Q: The target is a thioredoxin-dependent peroxiredoxin from the Parcubacteria group.

Target sequence: MNIKIGQKLPNFTGQTFDGQEIDLAKLAGESNVVLYFYPKDDTSGCTVEGIEFSELNKEFRKLNTWVFGMSRDNLDSHQRFCHKHNIHLSLLSDAEGKYGQKLGILKETGSFKRTTILAGRDGKIKHIWENVKANGHAQEVLSKVKELEHQAQKKLALGKDLGPARRNYQKPGQRAASRSKFRKN

Starting minibinder: MERYKIVVSEIQDGDEPFYAARIVPRDGSYTIHAALTPPSYGKTPEEAERNAREFLRDNGDVMLPPR

The two are predicted to dock like this:
Amino acid sequence: MNIKIGQKLPNFTGQTFDGQEIDLAKLAGESNVVLYFYPKDDTSGCTVEGIEFSELNKEFRKLNTWVFGMSRDNLDSHQRFCHKHNIHLSLLSDAEGKYGQKLGILKETGSFKRTTILAGRDGKIKHIWENVKANGHAQEVLSKVKELEHQAQKKLALGKDLGPARRNYQKPGQRAASRSKFRKN
Amino acid sequence: MERYKIVVSEIQDGDEPFYAARIVPRDGSYTIHAALTPPSYGKTPEEAERNAREFLRDNGDVMLPPR
């Protein structure tokens, strides 16, 4: 795997269902982005995963989060898959496997390992799930997004309460007392 | 809804087509929310459109927020 937590999400550009170009890096600068990678349309595990993410899509959007599935299947296959199984998600195509190769998530067969990446609103990877089991995974991801949004809300409230100058005023003596730890960020 | 219209397209699937209904702003504007809202599907144009109207009614406040 060629990615790690804290790194910027490598950019993907591709077409939406209506043929418009999408730029995932721009989205991840304004919203959380969930990318779930699956081996192939219309297989049992991929169908379970797609249905479960589809059922929670509104909950992700309530948390300012876009959910995308990605495989090497083309957009026509994705539309047939979504129609057949009543899946209501945006599915992306990496037909040549270039994005999968960049991320280091291709199997020897050339299809994707079942992997999920969560990028935060700063465009950085916050969590990676490897060797994903499809059943229950969408709820697992939603729970992580809720955790991140809750933590972000707490930091915003503290920033507003203290103001930049007053935060420094409250802390100086405490830092001087302890020397096992040096860094504050 | 008054801000959006539904555009239905035929999708070929062998000998039996199906239909995709997309939600598009009426004023001709492009929004990323509309572009990323998944289509609704049906075996007839009417079914696809009905499913899209239901989606918009149930999810439009979240999926297609005001500008």

A: All structures and binding effects here are computed estimates, not measurements.

Q: The first candidate is R22N+P39A. Binder Arg22 rests against target Asp18, and loop residue Pro39 against target Phe17. Would you expect a looser hold?

A: No, the predicted hold tightens, making this the current lead. Asn22 keeps the Asp18 contact, while Ala39 only grazes target Phe17 and His88. Binder Ile11 gains target Gln79, and binder Tyr30 leaves target Gln20. These contacts neither explain the gain nor credit one substitution.

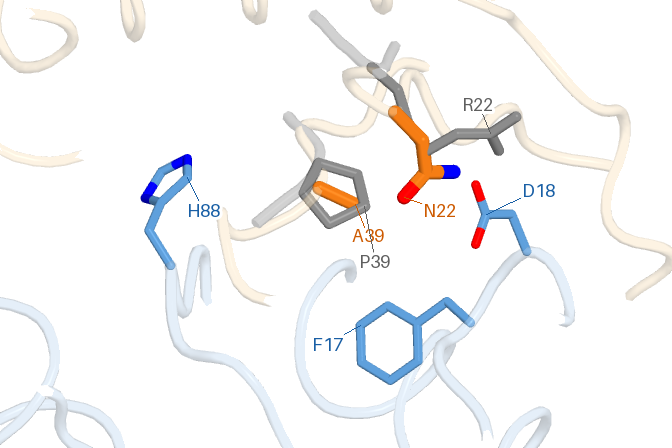
R22N+P39A near target Phe17, Asp18 and His88, with old side chains gray, new ones orange and target residues blue. Dashes in these pictures mark polar contacts in a single prediction; the text goes by what most predictions agree on, which may be fewer bonds.

Q: Binder Asp13, on the first strand, touches target Arg80, and helical Ala35 grazes target Thr16. Does D13E+A35V lose or gain affinity?

A: It loses heavily in the prediction. Val35 meets target Gln20. Glu13 forms a salt bridge with Arg80 but also approaches target Asp76, so repulsion between the acids may outweigh the bridge.

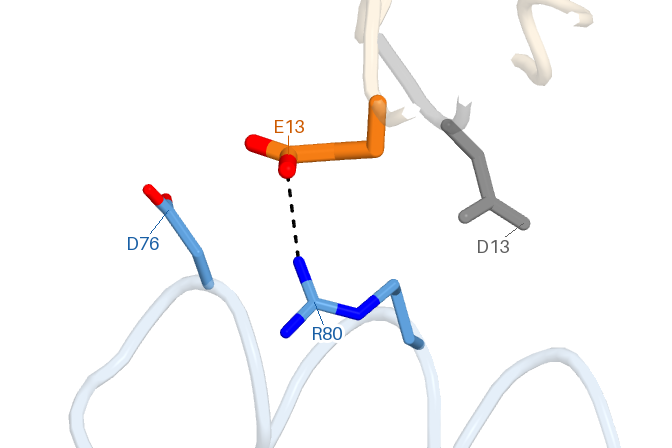
D13E with target Asp76 and Arg80.

Q: Binder Ile11, on the same strand, lies against target Gln79. Is I11H favourable?

A: It is predicted to be neutral, so the lead stands. His11 adds a hydrogen bond to Gln79, perhaps only repaying the cost of taking polar groups out of water.

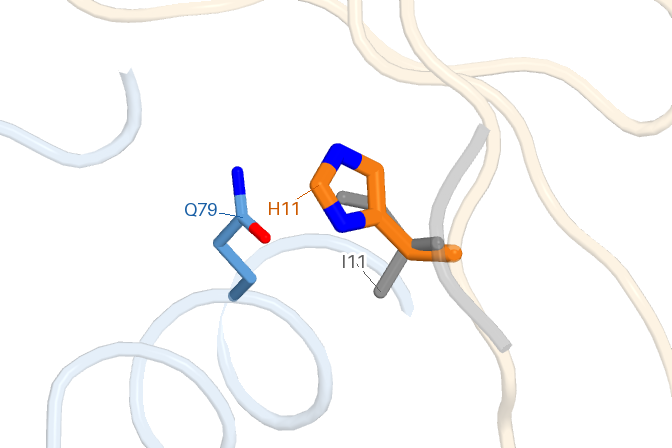
I11H with target Gln79.

Q: Binder Ile11 touches target Gln79; in the second helix, Asp58 hydrogen-bonds through backbone to target Lys58, which binder Asn59 brushes. Does binding rise after I11L+D58E+N59G?

A: No, predicted binding falls. Those contacts persist, but binder Val62 loses a backbone hydrogen bond to target Arg61 while gaining contact with Lys58. Glycine may weaken the helix, though its effect is not isolated.

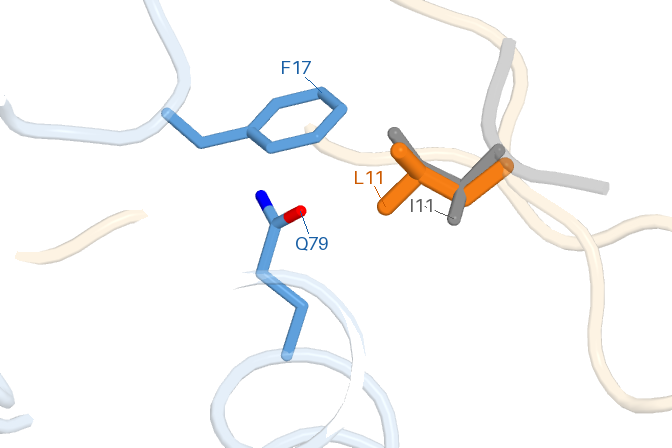
I11L with target Phe17 and Gln79.

Q: Binder Met63, also in that helix, touches target Arg61 and Trp66. Is my colleague right that M63F binds more poorly?

A: No, it is predicted to bind more strongly and becomes the current lead. Phe63 keeps both partners and adds target Asn57. Binder Ala35 also gains target Gln20, and binder Val62 target Lys58. A rigid aromatic ring probably fits the flat tryptophan and arginine groups better than flexible methionine does.

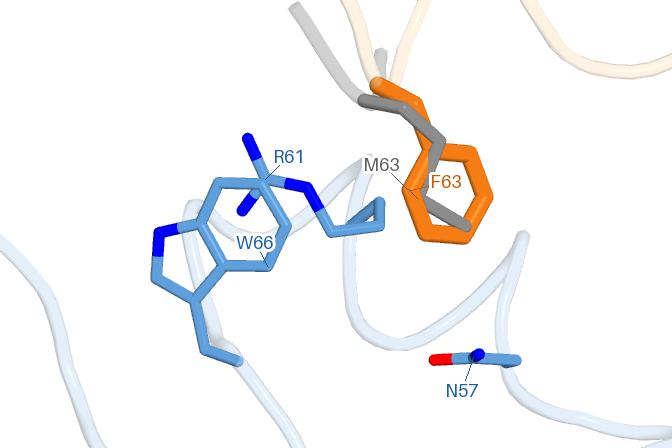
M63F with target Asn57, Arg61 and Trp66.

Q: Binder Ile11 and Asp13 contact target Gln79 and Arg80 respectively, and Ser40, on the third strand, skims target His88. Characterise I11L+D13Q+S40K.

A: Predicted binding suffers badly. Leu11 keeps Gln79 and Lys40 hydrogen-bonds to His88, but Gln13 only brushes Arg80. Despite new hydrogen bonds elsewhere, binder Tyr41 loses Gln79 and binder Phe55 loses His88. Removing an acid and adding a base may suit this positively charged region poorly.

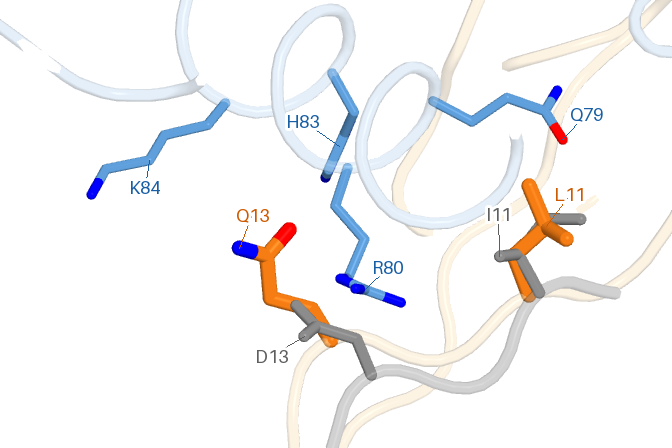
D13Q and I11L with target Gln79, Arg80, His83 and Lys84.

Q: Binder Ala35 touches target Gln20, Ser40 skims target His88, and Tyr41 lies across target Gln79, Cys82 and His83. Would A35R+S40G+Y41M loosen the hold?

A: Yes, the modelled hold loosens greatly. Arg35 and Gly40 keep their partners, but Met41 misses Gln79. The binder shifts, losing contacts with target Asp18, Glu21 and Leu27. Removing the ring and making the strand more flexible could both contribute.

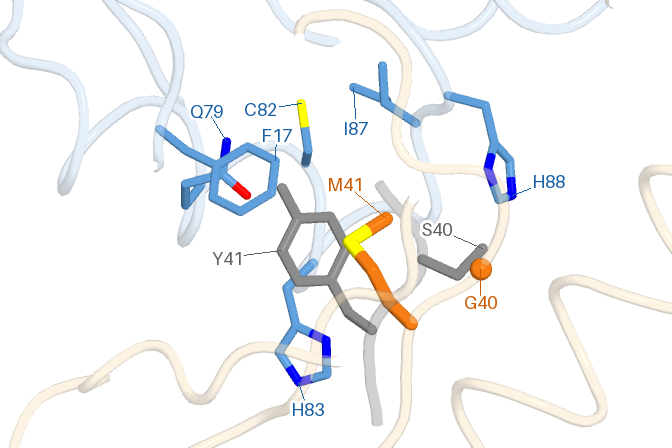
Y41M and S40G with target Phe17, Gln79, Cys82, His83 and His88.

Q: Binder Ile11 still touches target Gln79. With Phe63 present, does I11H lose or gain affinity?

A: Neither, by prediction, and the lead stays. The hydrogen bond to Gln79 reappears, again apparently an even trade.

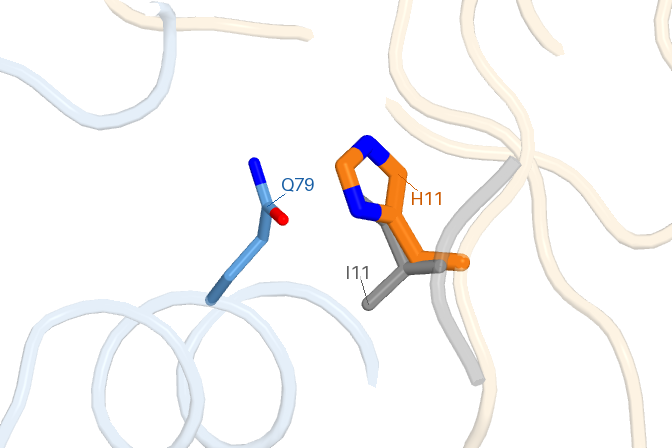
I11H beside target Gln79.

Q: Binder Leu36, in the first helix, nestles among target Ile22, Leu27, Trp66 and Phe68, with a backbone hydrogen bond to target Ser90. Binder Tyr30 touches target Gln20 and hydrogen-bonds to the target's Glu21 backbone, while binder Phe55 meets target His88. Is Y30F+L36Y+F55Y favourable?

A: No, it is predicted to be very unfavourable. Phe30 lacks the hydroxyl that bonded to Glu21, and Tyr55 keeps His88. Tyr36 retains its partners and bonds to the target's Asp23 backbone, but may be too bulky for this hydrophobic patch.

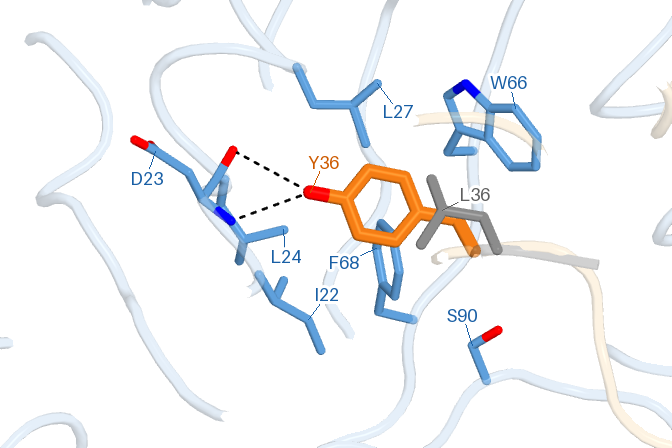
L36Y with target Ile22, Asp23, Leu27, Trp66 and Phe68.

Q: Binder Leu36 occupies that patch, and Tyr41 covers target Gln79, Cys82 and His83. Determine whether binding rises after L36F+Y41T.

A: No, predicted binding falls sharply. No reliable bound arrangement emerges, so new contacts cannot be read. Enlarging one anchor while shrinking another is a plausible cause.

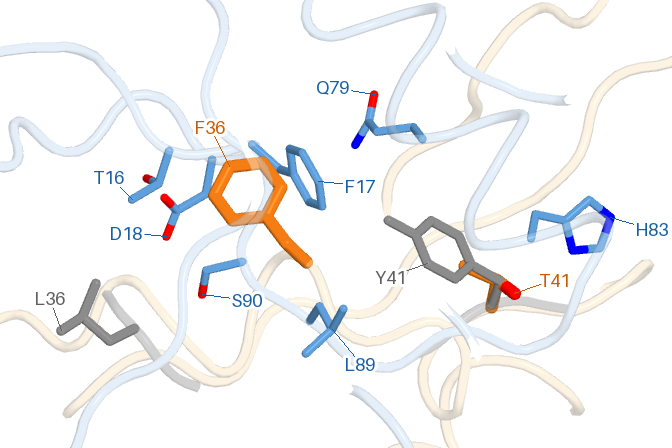
L36F+Y41T laid onto the earlier design's pose, near target Phe17, Gln79, His83 and Ser90.

Q: Binder Phe18, on the second strand, contacts target Gln79, Arg80 and His83. Binder Ser40 skims target His88, and Phe63 meets target Asn57, Arg61 and Trp66. Does F18E+S40L+F63V bind more poorly, as my colleague thinks?

A: Yes, far more poorly in the prediction, and its placement is uncertain. Losing two aromatic rings probably removes too much contact surface, though no single substitution can be blamed.

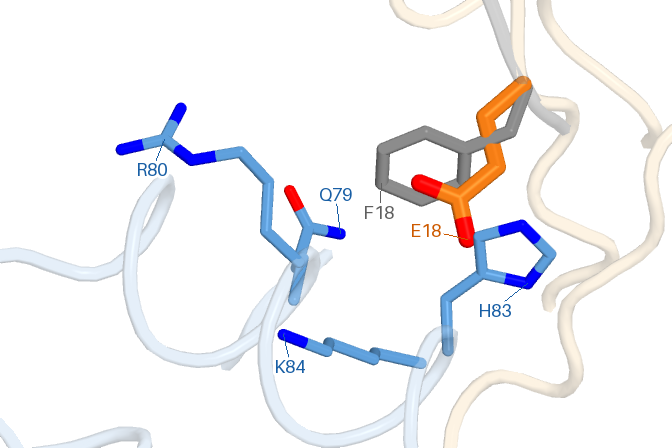
F18E laid onto the earlier design's pose, with target Gln79, Arg80, His83 and Lys84.

Q: Binder Lys5 and Asn51 have no lasting target contacts, while Leu36 sits in the hydrophobic patch. Characterise K5R+L36M+N51R.

A: It is predicted to be unfavourable. Neither arginine engages the target. Met36 loses target Leu27, though binder Ile32 picks it up, and binder Asn22 leaves target Asp18. Branched leucine may fit better, but the arginines could matter indirectly.

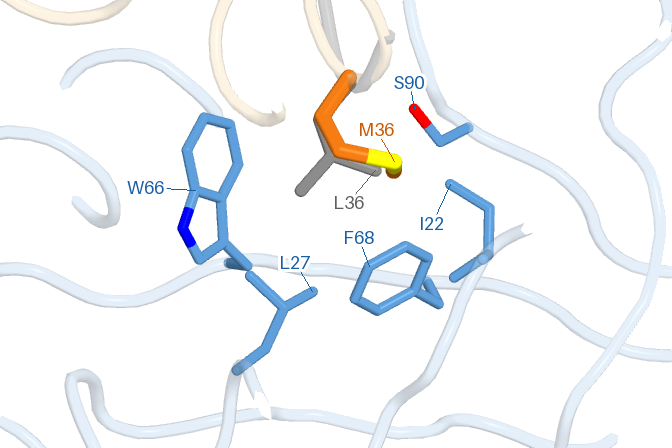
L36M with target Ile22, Leu27, Trp66, Phe68 and Ser90.

Q: Binder Ala35 touches target Gln20. Would A35V alone loosen the hold?

A: No, the predicted hold is about the same, and the lead stays. Val35 keeps Gln20, while binder Asn22 loses target Asp18. This tolerance suggests Glu13 drove the D13E+A35V loss, although the background differs.

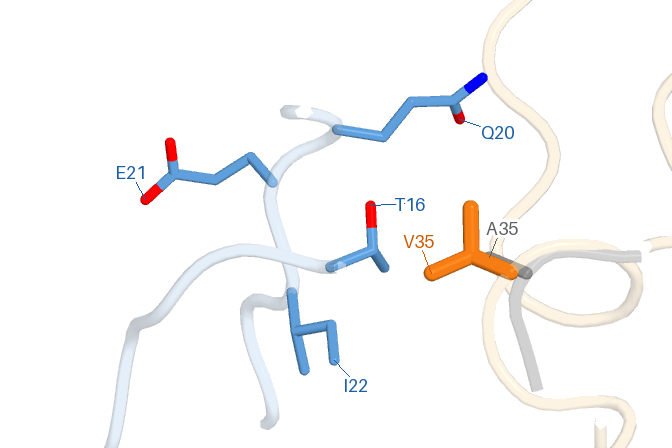
A35V with target Thr16, Gln20, Glu21 and Ile22.

Q: Binder Ile11, Asn22 and Ala35 touch target Gln79, Asp18 and Gln20 respectively. Does I11H+N22R+A35V lose or gain affinity?

A: It gains predicted affinity and becomes the current lead. The restored Arg22 forms a salt bridge with Asp18, His11 hydrogen-bonds to Gln79, and Val35 keeps Gln20. Binder His11, Ala20 and Arg22 now gather around target Phe17, and binder His33 bonds to target Glu30. I11H and A35V were each neutral alone, which points to Arg22 or cooperation, since the starting arginine lacked this bridge.

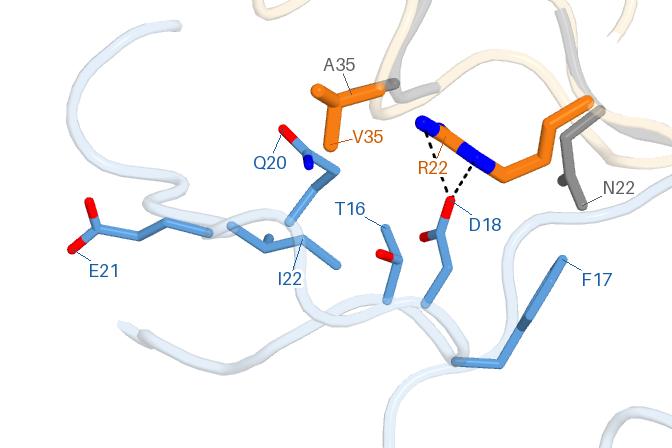
N22R and A35V with target Phe17, Asp18 and Gln20.

Q: Binder Pro38, in a loop, rests on target His88 and Leu89, and Tyr41 on target Gln79, Cys82 and His83. Is P38S+Y41F favourable?

A: No, the prediction is much worse. Ser38 hydrogen-bonds to His88 and its neighbours add bonds too, but Phe41 loses Gln79. The binder shifts, breaking its salt bridge to target Asp18 and its bond to target Glu21. Proline's stiffness, tyrosine's hydroxyl or both may maintain the alignment.

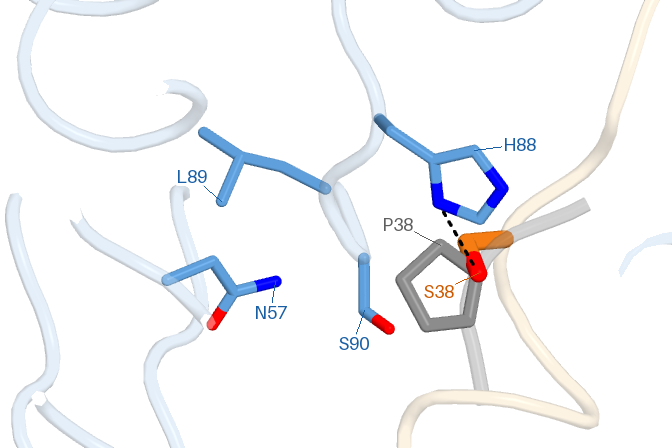
P38S with target Asn57, His88, Leu89 and Ser90.

Q: Binder Leu36 fills the hydrophobic patch, and Phe55 leans on target His88. Does binding rise after L36F+F55T?

A: No, predicted binding drops steeply. Phe36 additionally reaches target Leu24, but Thr55 hardly meets His88, and contacts with target Glu30 and Gln20 disappear. Crowding at position 36 and the missing ring at 55 are both plausible causes.

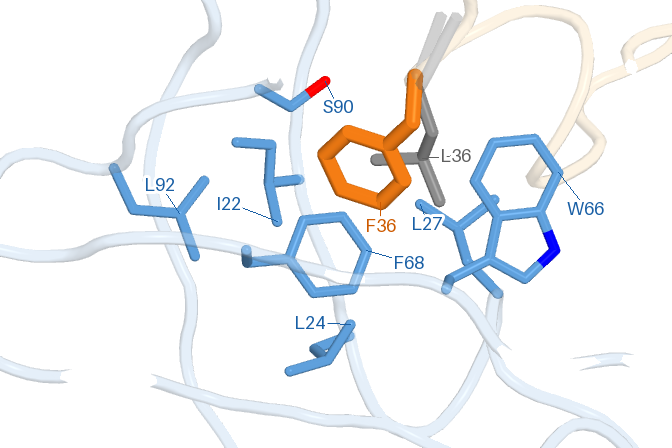
L36F with target Ile22, Leu24, Leu27, Trp66 and Phe68.

Q: Which design is best overall?

A: The current lead, carrying I11H+A35V+P39A+M63F with Arg22 restored. Its interface is confidently modelled, and its predicted binding is far better than the start's.

Final sequence: MERYKIVVSEHQDGDEPFYAARIVPRDGSYTIHAVLTPASYGKTPEEAERNAREFLRDNGDVFLPPR

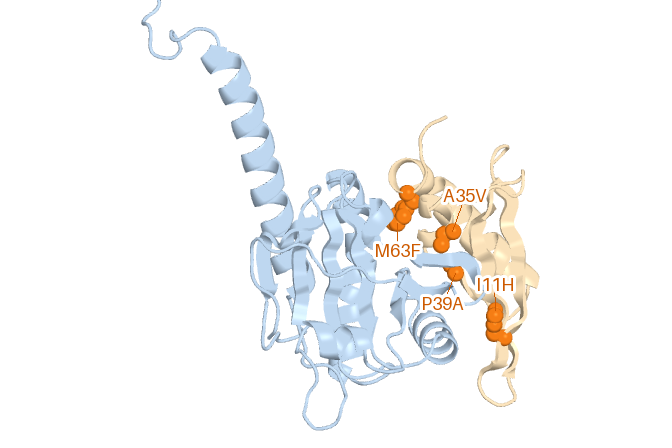
The final complex, with the target pale blue, the binder pale orange and side chains differing from the start as orange spheres.

Q: What does this target want from a binder?

A: The predictions favour leucine at binder position 36, against target Ile22, Leu27, Trp66 and Phe68, and phenylalanine at 63, beside target Arg61 and Trp66. They also favour binder Phe18 and Tyr41 along the target's Gln79–His83 stretch, with binder Pro38 and Phe55 at target His88.

Among polar contacts, they favour a short acid at 13 near target Arg80, Tyr30 bonding to the target's Glu21 backbone, and Arg22 pairing with target Asp18 when His11 and Val35 are present. Position 11 accepts isoleucine or histidine, and 35 alanine or valine.

The predictions discourage aromatics at 36, stripping rings from the other anchors, and extending an acid toward target Asp76, though each warning rests on combined substitutions. Extra hydrogen bonds seem a poor trade for losing the established fit.